# Reviewing a minibinder against an NlpC/P60 domain

The target was an NlpC/P60 domain-containing protein from Enterobacteriaceae, possibly a single domain of it.

Target sequence: MEWNKEAAIRLINARAGTRSQHACARYTREAIAAGGIRLDTTNLAKNYGSLLERAGFVKLWPGETILEGDVIVIQGITANEAGHMAMFNGSFWVSDFRQSKDIYPGPGYRKARPAYQIYRMK

Starting binder, 88 residues: MKTLKERLKELFEEKYGEPIDSSQLLFPIKVDGEDAMLAVDSTEVLVLYKGKLYEAYREDEDTPDEFAISFEIDGKTYSATVNYKDEQ

In silico complex, binder last:
Amino acid sequence: MEWNKEAAIRLINARAGTRSQHACARYTREAIAAGGIRLDTTNLAKNYGSLLERAGFVKLWPGETILEGDVIVIQGITANEAGHMAMFNGSFWVSDFRQSKDIYPGPGYRKARPAYQIYRMK
Amino acid sequence: MKTLKERLKELFEEKYGEPIDSSQLLFPIKVDGEDAMLAVDSTEVLVLYKGKLYEAYREDEDTPDEFAISFEIDGKTYSATVNYKDEQ
């Protein structure tokens, strides 16, 4: 087993700030690397889905129970075309900051409700 | 008489359908010599400038004391430095 989700979660929890640092994809990718899986990189968070799948993550079905270590990729909105990526720590979605409300990281996302996909290793 | 802070809160709620809460940090700032008000949260940067609300970009700057923002009006770029100590 090469996936150590506990190590990934420890790192992302430890690094998360109180506010966005415009680094959600990098922080999430580096947490995944701490768990033993190196992803290829891309410029925009919204494009990480295929990279996650190539690394062995699989898509979850709608309605599937979310577990710690799961990774979400959210498409962009007009105000933020990059999209978003974060890891679930068992209670919150976390990237370069901890999300306080739901899967959507901010009020623009909550209003627009762009498409998303959740991924899991194994 | 409404302050810039009060005006920003009204426009924020009009834009998003939810009120500003503790997830937003608020800063009085200067843009091109004019008083303005900034709201920043985990994914949004908004500037109230000359009565209108603009979506801004936070520069990728990592200092303990300050950060920079920029936004565009009609192709012209405006910028401001924001000091964390000025949070309201």

The site comprised a target helix at P107–K111 and loops around T18–H22, I77–G83 and S100–G106. All structures and outcomes here were computed, not measured in an assay. The starting binder lacked a reliable pose. Each candidate carried substitutions in the binder and was compared with the incumbent, the best design so far.

## 1. Positions 25, 43 and 44

Changing L to M at position 25, T to N at 43 and E to I at 44 increased predicted affinity, making this the incumbent. A pose emerged with strand residue M25 against target R19. Loop residue N43 hydrogen-bonded to target H22 and the G83 backbone, while strand residue I44 nestled against target I77, G108 and Y109. That largely nonpolar patch plausibly suited isoleucine better than glutamate, though no substitution was isolated.

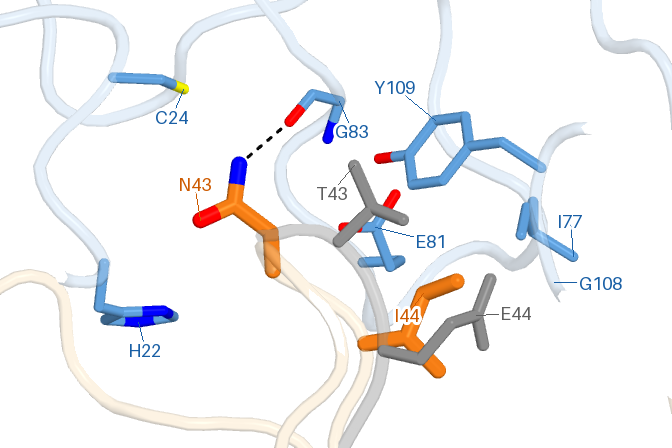
Positions 43 (T to N) and 44 (E to I) near target H22, I77, G83 and Y109, with old side chains gray, new ones orange and target residues blue. Only one of the repeated predictions is pictured each time, with dashes for its possible hydrogen bonds; the text follows the consensus of the predictions, so the two can differ.

## 2. Positions 18 and 87

With E to Q at position 18 and E to S at 87, the candidate badly underperformed in silico. Both loop glutamates had formed salt bridges, E18 with target K101 and R110, and E87 with target R19. Neutralizing them probably explained why no dependable pose remained.

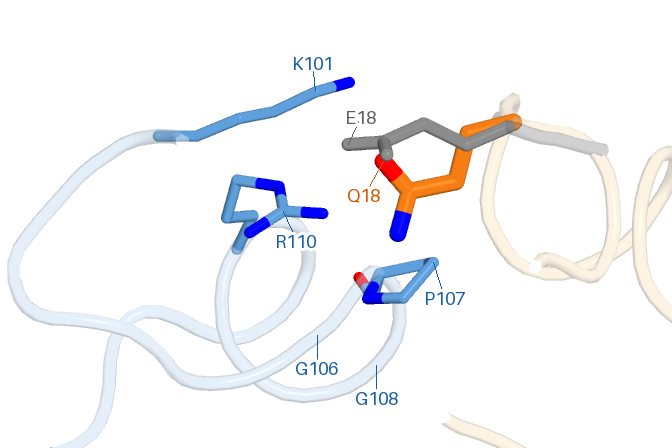
E to Q at position 18, near target K101, P107 and R110.

## 3. Positions 42 and 66

Substituting S to A at position 42 and E to S at 66 sharply increased predicted affinity, and both were kept. Loop position 42 touched target P105 before and after, while strand position 66 made no lasting contact. Alanine's methyl group may have suited the proline better than a hydroxyl, but the contacts did not explain the gain.

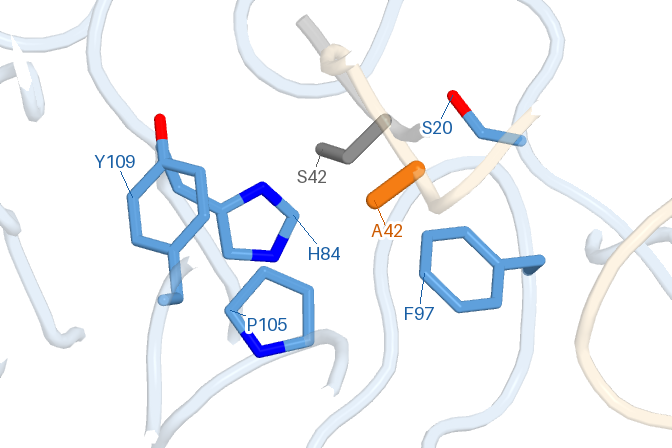
S to A at position 42, near target S20, F97 and P105.

## 4. Positions 45 and 65

V to L at position 45 and D to E at 65 were predicted to destabilize the complex. The longer L45 reached target H22 from its strand, and binder R58 gained a hydrogen bond to that histidine. Loop position 65 stayed off the interface. The added contacts left the decline unexplained.

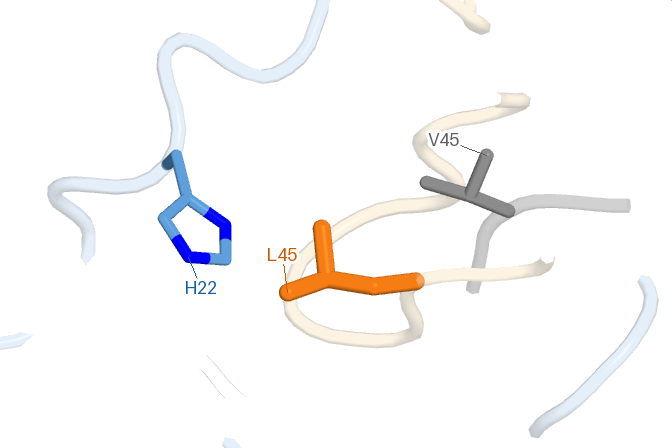
V to L at position 45, beside target H22.

## 5. Positions 20 and 61

The candidate with I to L at position 20 and E to G at 61 far outperformed the incumbent in silico and replaced it. Loop position 20 had no persistent target contact either way. In another loop, E61 had touched target A23 and salt-bridged target R26, and glycine gave up both. Meanwhile, binder N43 gained hydrogen bonds to target Y109 and, through backbone, N80. The binder may have settled into a better fit that outweighed the lost bridge.

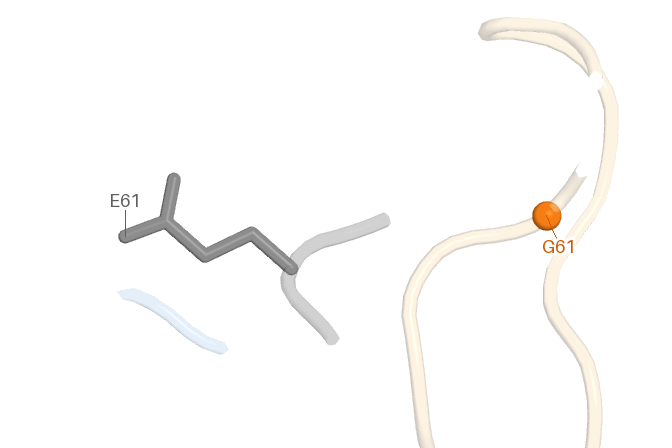
E to G at position 61, with no target residue close enough to draw.

## 6. Positions 12 and 18

Predicted affinity fell steeply with F to L at position 12 and E to R at 18. Helix residue F12 had rested on target P107, a favorable pairing of aromatic ring and proline. Arginine at 18 would have faced like charges on target K101 and R110. Either change could have cost the pose.

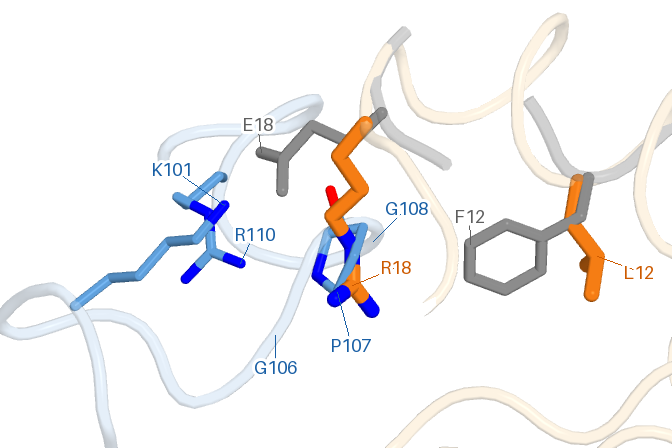
Positions 12 (F to L) and 18 (E to R), near target K101, P107 and R110.

## 7. Positions 29 and 43

I to V at position 29 and N to T at 43 were predicted to destabilize the complex greatly, leaving no credible pose. Strand residue I29 had made no regular target contact, whereas N43 had linked target N80, G83 and Y109. The shorter, branched threonine probably could not reproduce its amide's hydrogen bonds.

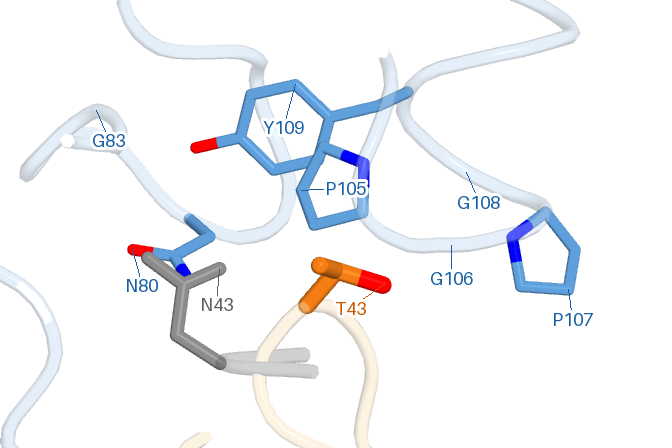
N to T at position 43, near target N80, G83 and Y109.

## 8. Positions 12, 24 and 41

Combining F to Y at position 12, Q to A at 24 and D to E at 41 caused a large drop in predicted affinity. F12 had contacted target P107, and loop residue Q24 had grazed target R19 and P107. Strand residue D41 had lain against target G106 and hydrogen-bonded to the G108 backbone. Glutamate's extra length may have spoiled that geometry, but no reliable pose remained to show it.

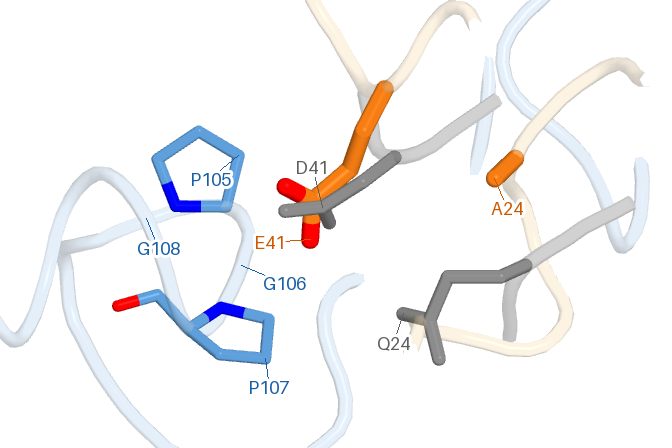
Positions 24 (Q to A) and 41 (D to E), near target P105–G108.

## 9. Positions 24 and 25

Q to L at position 24, with M to L at 25, underperformed heavily in silico, and the pose became uncertain. Restoring the original leucine replaced a flexible methionine that had lain along target R19. Branching may have fitted poorly there, although losing polar Q24 could also have mattered.

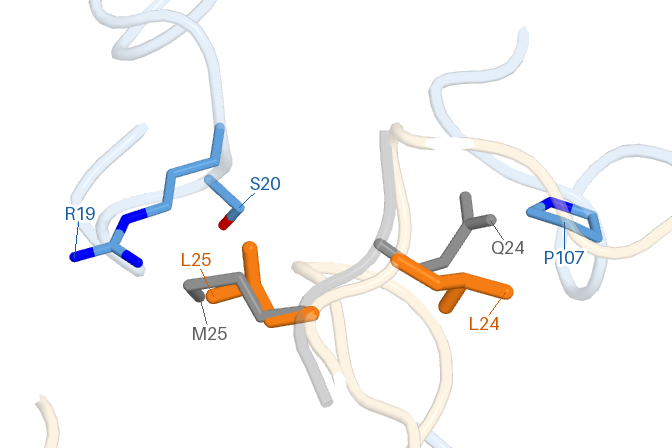
Positions 24 (Q to L) and 25 (M to L), near target R19 and P107.

## 10. Positions 16 and 18

Y to F at position 16 and E to R at 18 greatly decreased predicted affinity, with no trustworthy pose. Helix residue Y16 had covered target P107, G108 and K111. Phenylalanine kept its ring, so charge reversal beside target K101 and R110 seemed the likelier cause.

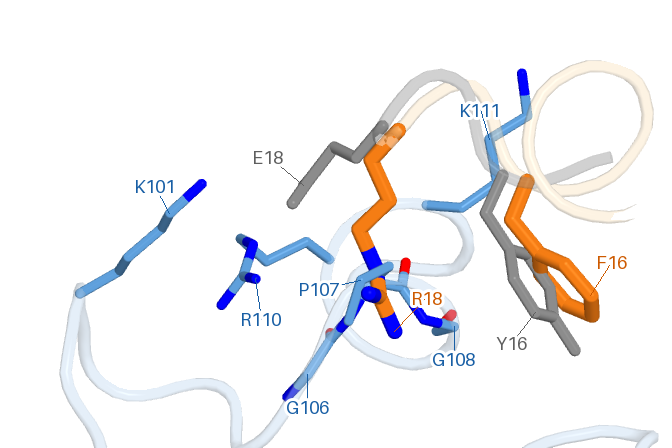
Positions 16 (Y to F) and 18 (E to R), near target K101, R110 and K111.

## 11. Positions 18, 42 and 55

The modelled complex was much less stable with E to F at position 18, A to S at 42 and E to F at 55. Phenylalanine could not replace E18's salt bridges, a plausible reason the pose dissolved. A42 had touched target P105 and made a backbone hydrogen bond with target S20, while strand residue E55 had touched target A79.

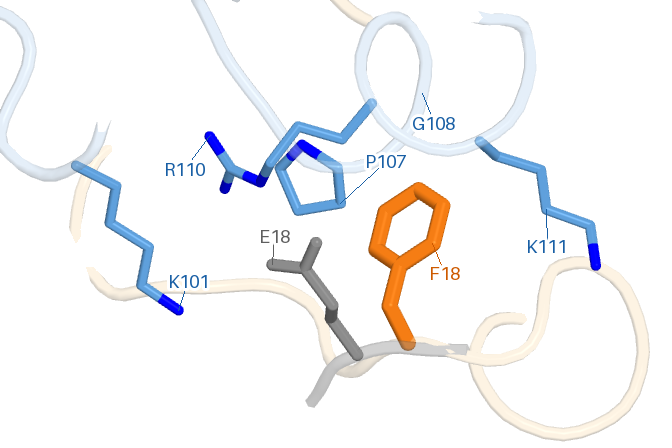
E to F at position 18, near target K101, P107 and R110.

## 12. Positions 42 and 55

A to D at position 42 and E to S at 55 lowered predicted affinity severely and left the pose unresolved. Aspartate may have been costly to bury against target P105, while serine offered less reach toward target A79.

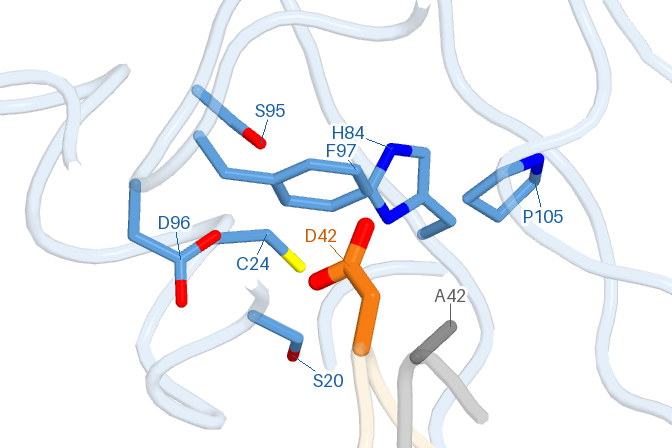
A to D at position 42, near target S20, D96 and P105.

## 13. Positions 15 and 55

This candidate, with K to S at position 15 and E to M at 55, underperformed by a wide margin in silico. Helix position 15 still only brushed target K111, but M55 contacted target I77 in place of A79. Binder N43 lost its hold on target N80, and binder I44 left A79, suggesting a looser fit along that loop.

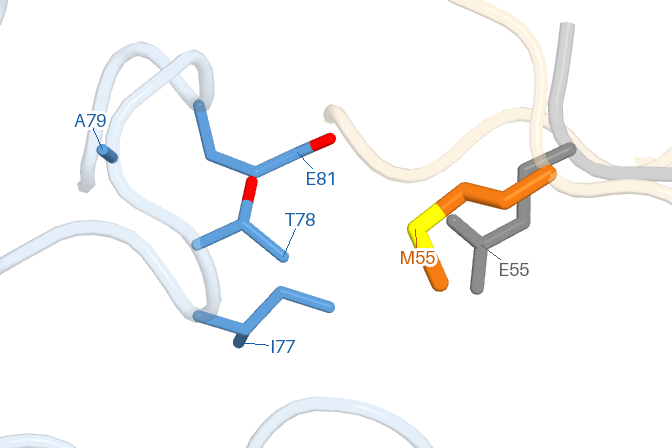
E to M at position 55, near target I77, T78 and A79.

## 14. Positions 24, 25 and 55

Predicted affinity plunged with Q to V at position 24, M to G at 25 and E to H at 55. No firm pose survived. Glycine removed the side chain lying on target R19 and may have weakened the strand, while the other substitutions altered residues beside target P107 and A79.

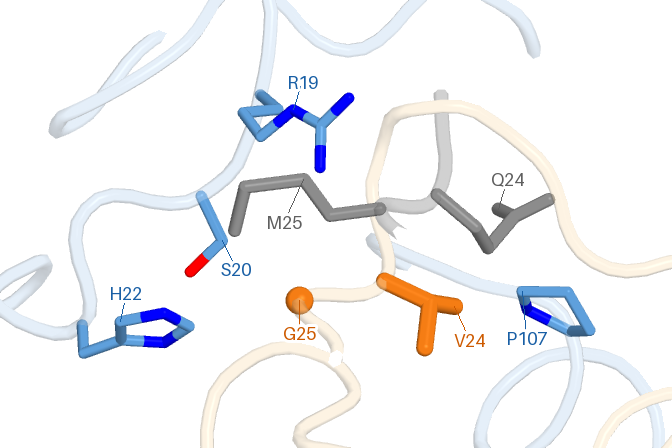
Positions 24 (Q to V) and 25 (M to G), near target R19 and P107.

## 15. Positions 22 and 24

S to Q at position 22 and Q to E at 24 were predicted to be strongly destabilizing. These loop residues had only skimmed target R19, with Q24 also near target P107. Such light contacts did not account for the loss of the pose.

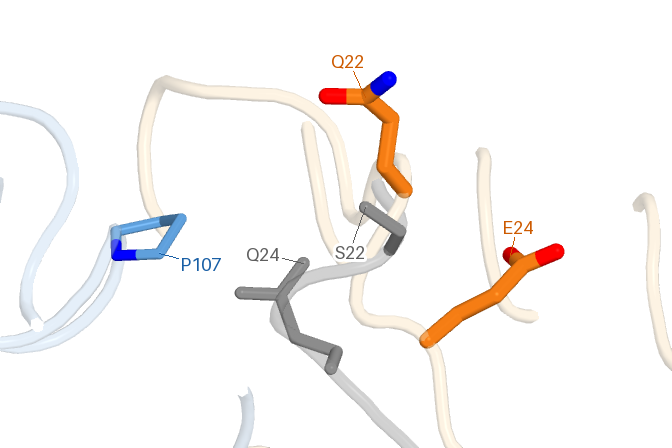
Positions 22 (S to Q) and 24 (Q to E), near target P107.

## 16. Positions 16 and 55

Y to R at position 16 and E to R at 55 fared far worse in silico, yielding no reliable pose. The first traded an aromatic ring on target P107 for positive charge near target K111, which was probably unfavorable. The second reversed the charge beside target A79.

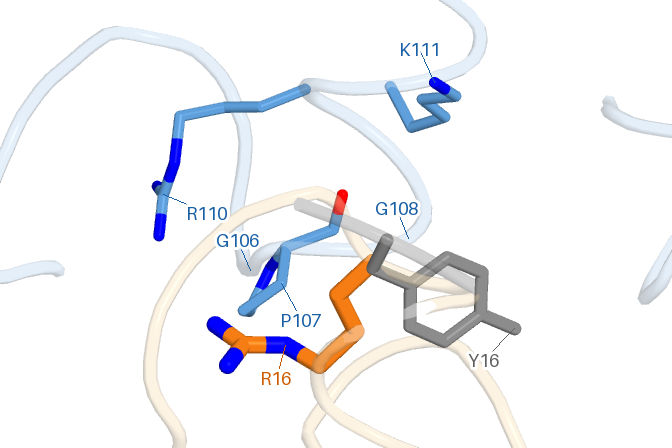
Y to R at position 16, near target P107, R110 and K111.

## 17. Positions 42 and 44

With A to S at position 42 and I to H at 44, predicted affinity decreased sharply. Serine had been compatible with a pose in candidate 1, so suspicion for losing it fell more on histidine. Its polar ring may have mismatched the target patch of I77, A79, G108 and Y109.

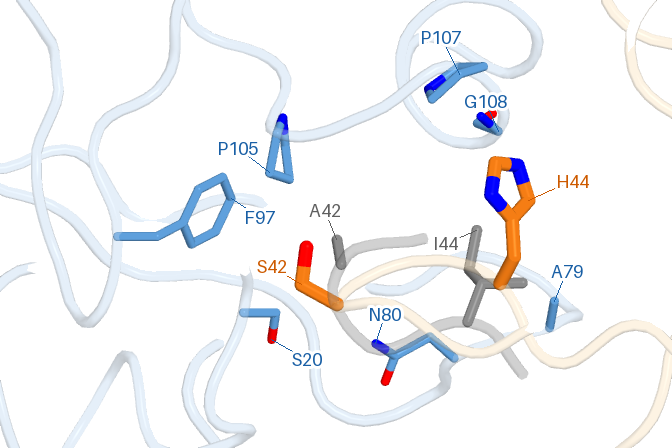
Positions 42 (A to S) and 44 (I to H), near target A79, P105 and G108.

## 18. Positions 18, 22 and 25

E to Q at position 18, S to W at 22 and M to W at 25 greatly underperformed in silico, without a dependable pose. Glutamine removed the charge paired with target K101 and R110, and the tryptophans may have crowded target R19.

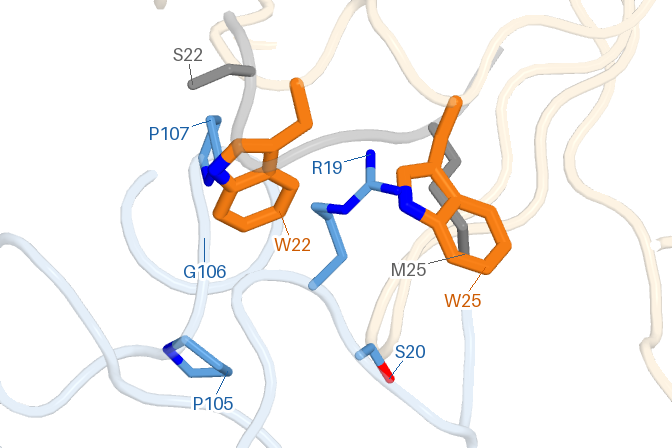
Positions 22 (S to W) and 25 (M to W), near target R19, S20 and P107.

## What the predictions favored

Candidate 5 was best overall, carrying the substitutions from candidates 1, 3 and 5. It far outperformed the start in silico and had a confidently predicted interface.

Final sequence: MKTLKERLKELFEEKYGEPLDSSQMLFPIKVDGEDAMLAVDANIVLVLYKGKLYEAYREDGDTPDSFAISFEIDGKTYSATVNYKDEQ

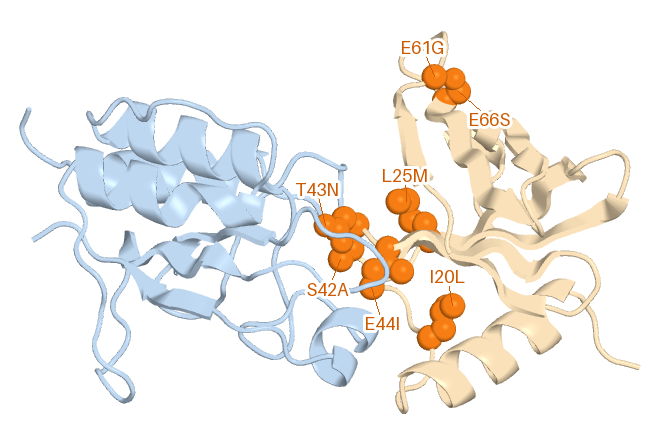
The final complex, with the target pale blue, the binder pale orange and side chains differing from the start as orange spheres.

Because substitutions came in groups, each position's preference remained an inference. The predictions favored acidic binder residues facing the target's basic ones: E18 at K101 and R110, and E87 at R19. They favored aromatic F12 and Y16 over target P107, and flexible M25 along target R19.

At the center, the favored binder had short, acidic D41 at the target G108 backbone and small, nonpolar A42 against target P105. The N43 amide sat among target N80, G83 and Y109, with hydrophobic I44 beside target I77 and Y109. At the edges, binder E55 touched target A79 and binder R58 touched target H22.

The predictions argued against removing or reversing the charge at binder position 18, adding polarity at 42 or 44, and disturbing contacts with target A79 and N80. Even lightly contacting positions such as 22 and 24 were not safely interchangeable, and extra contacts alone did not ensure higher predicted affinity.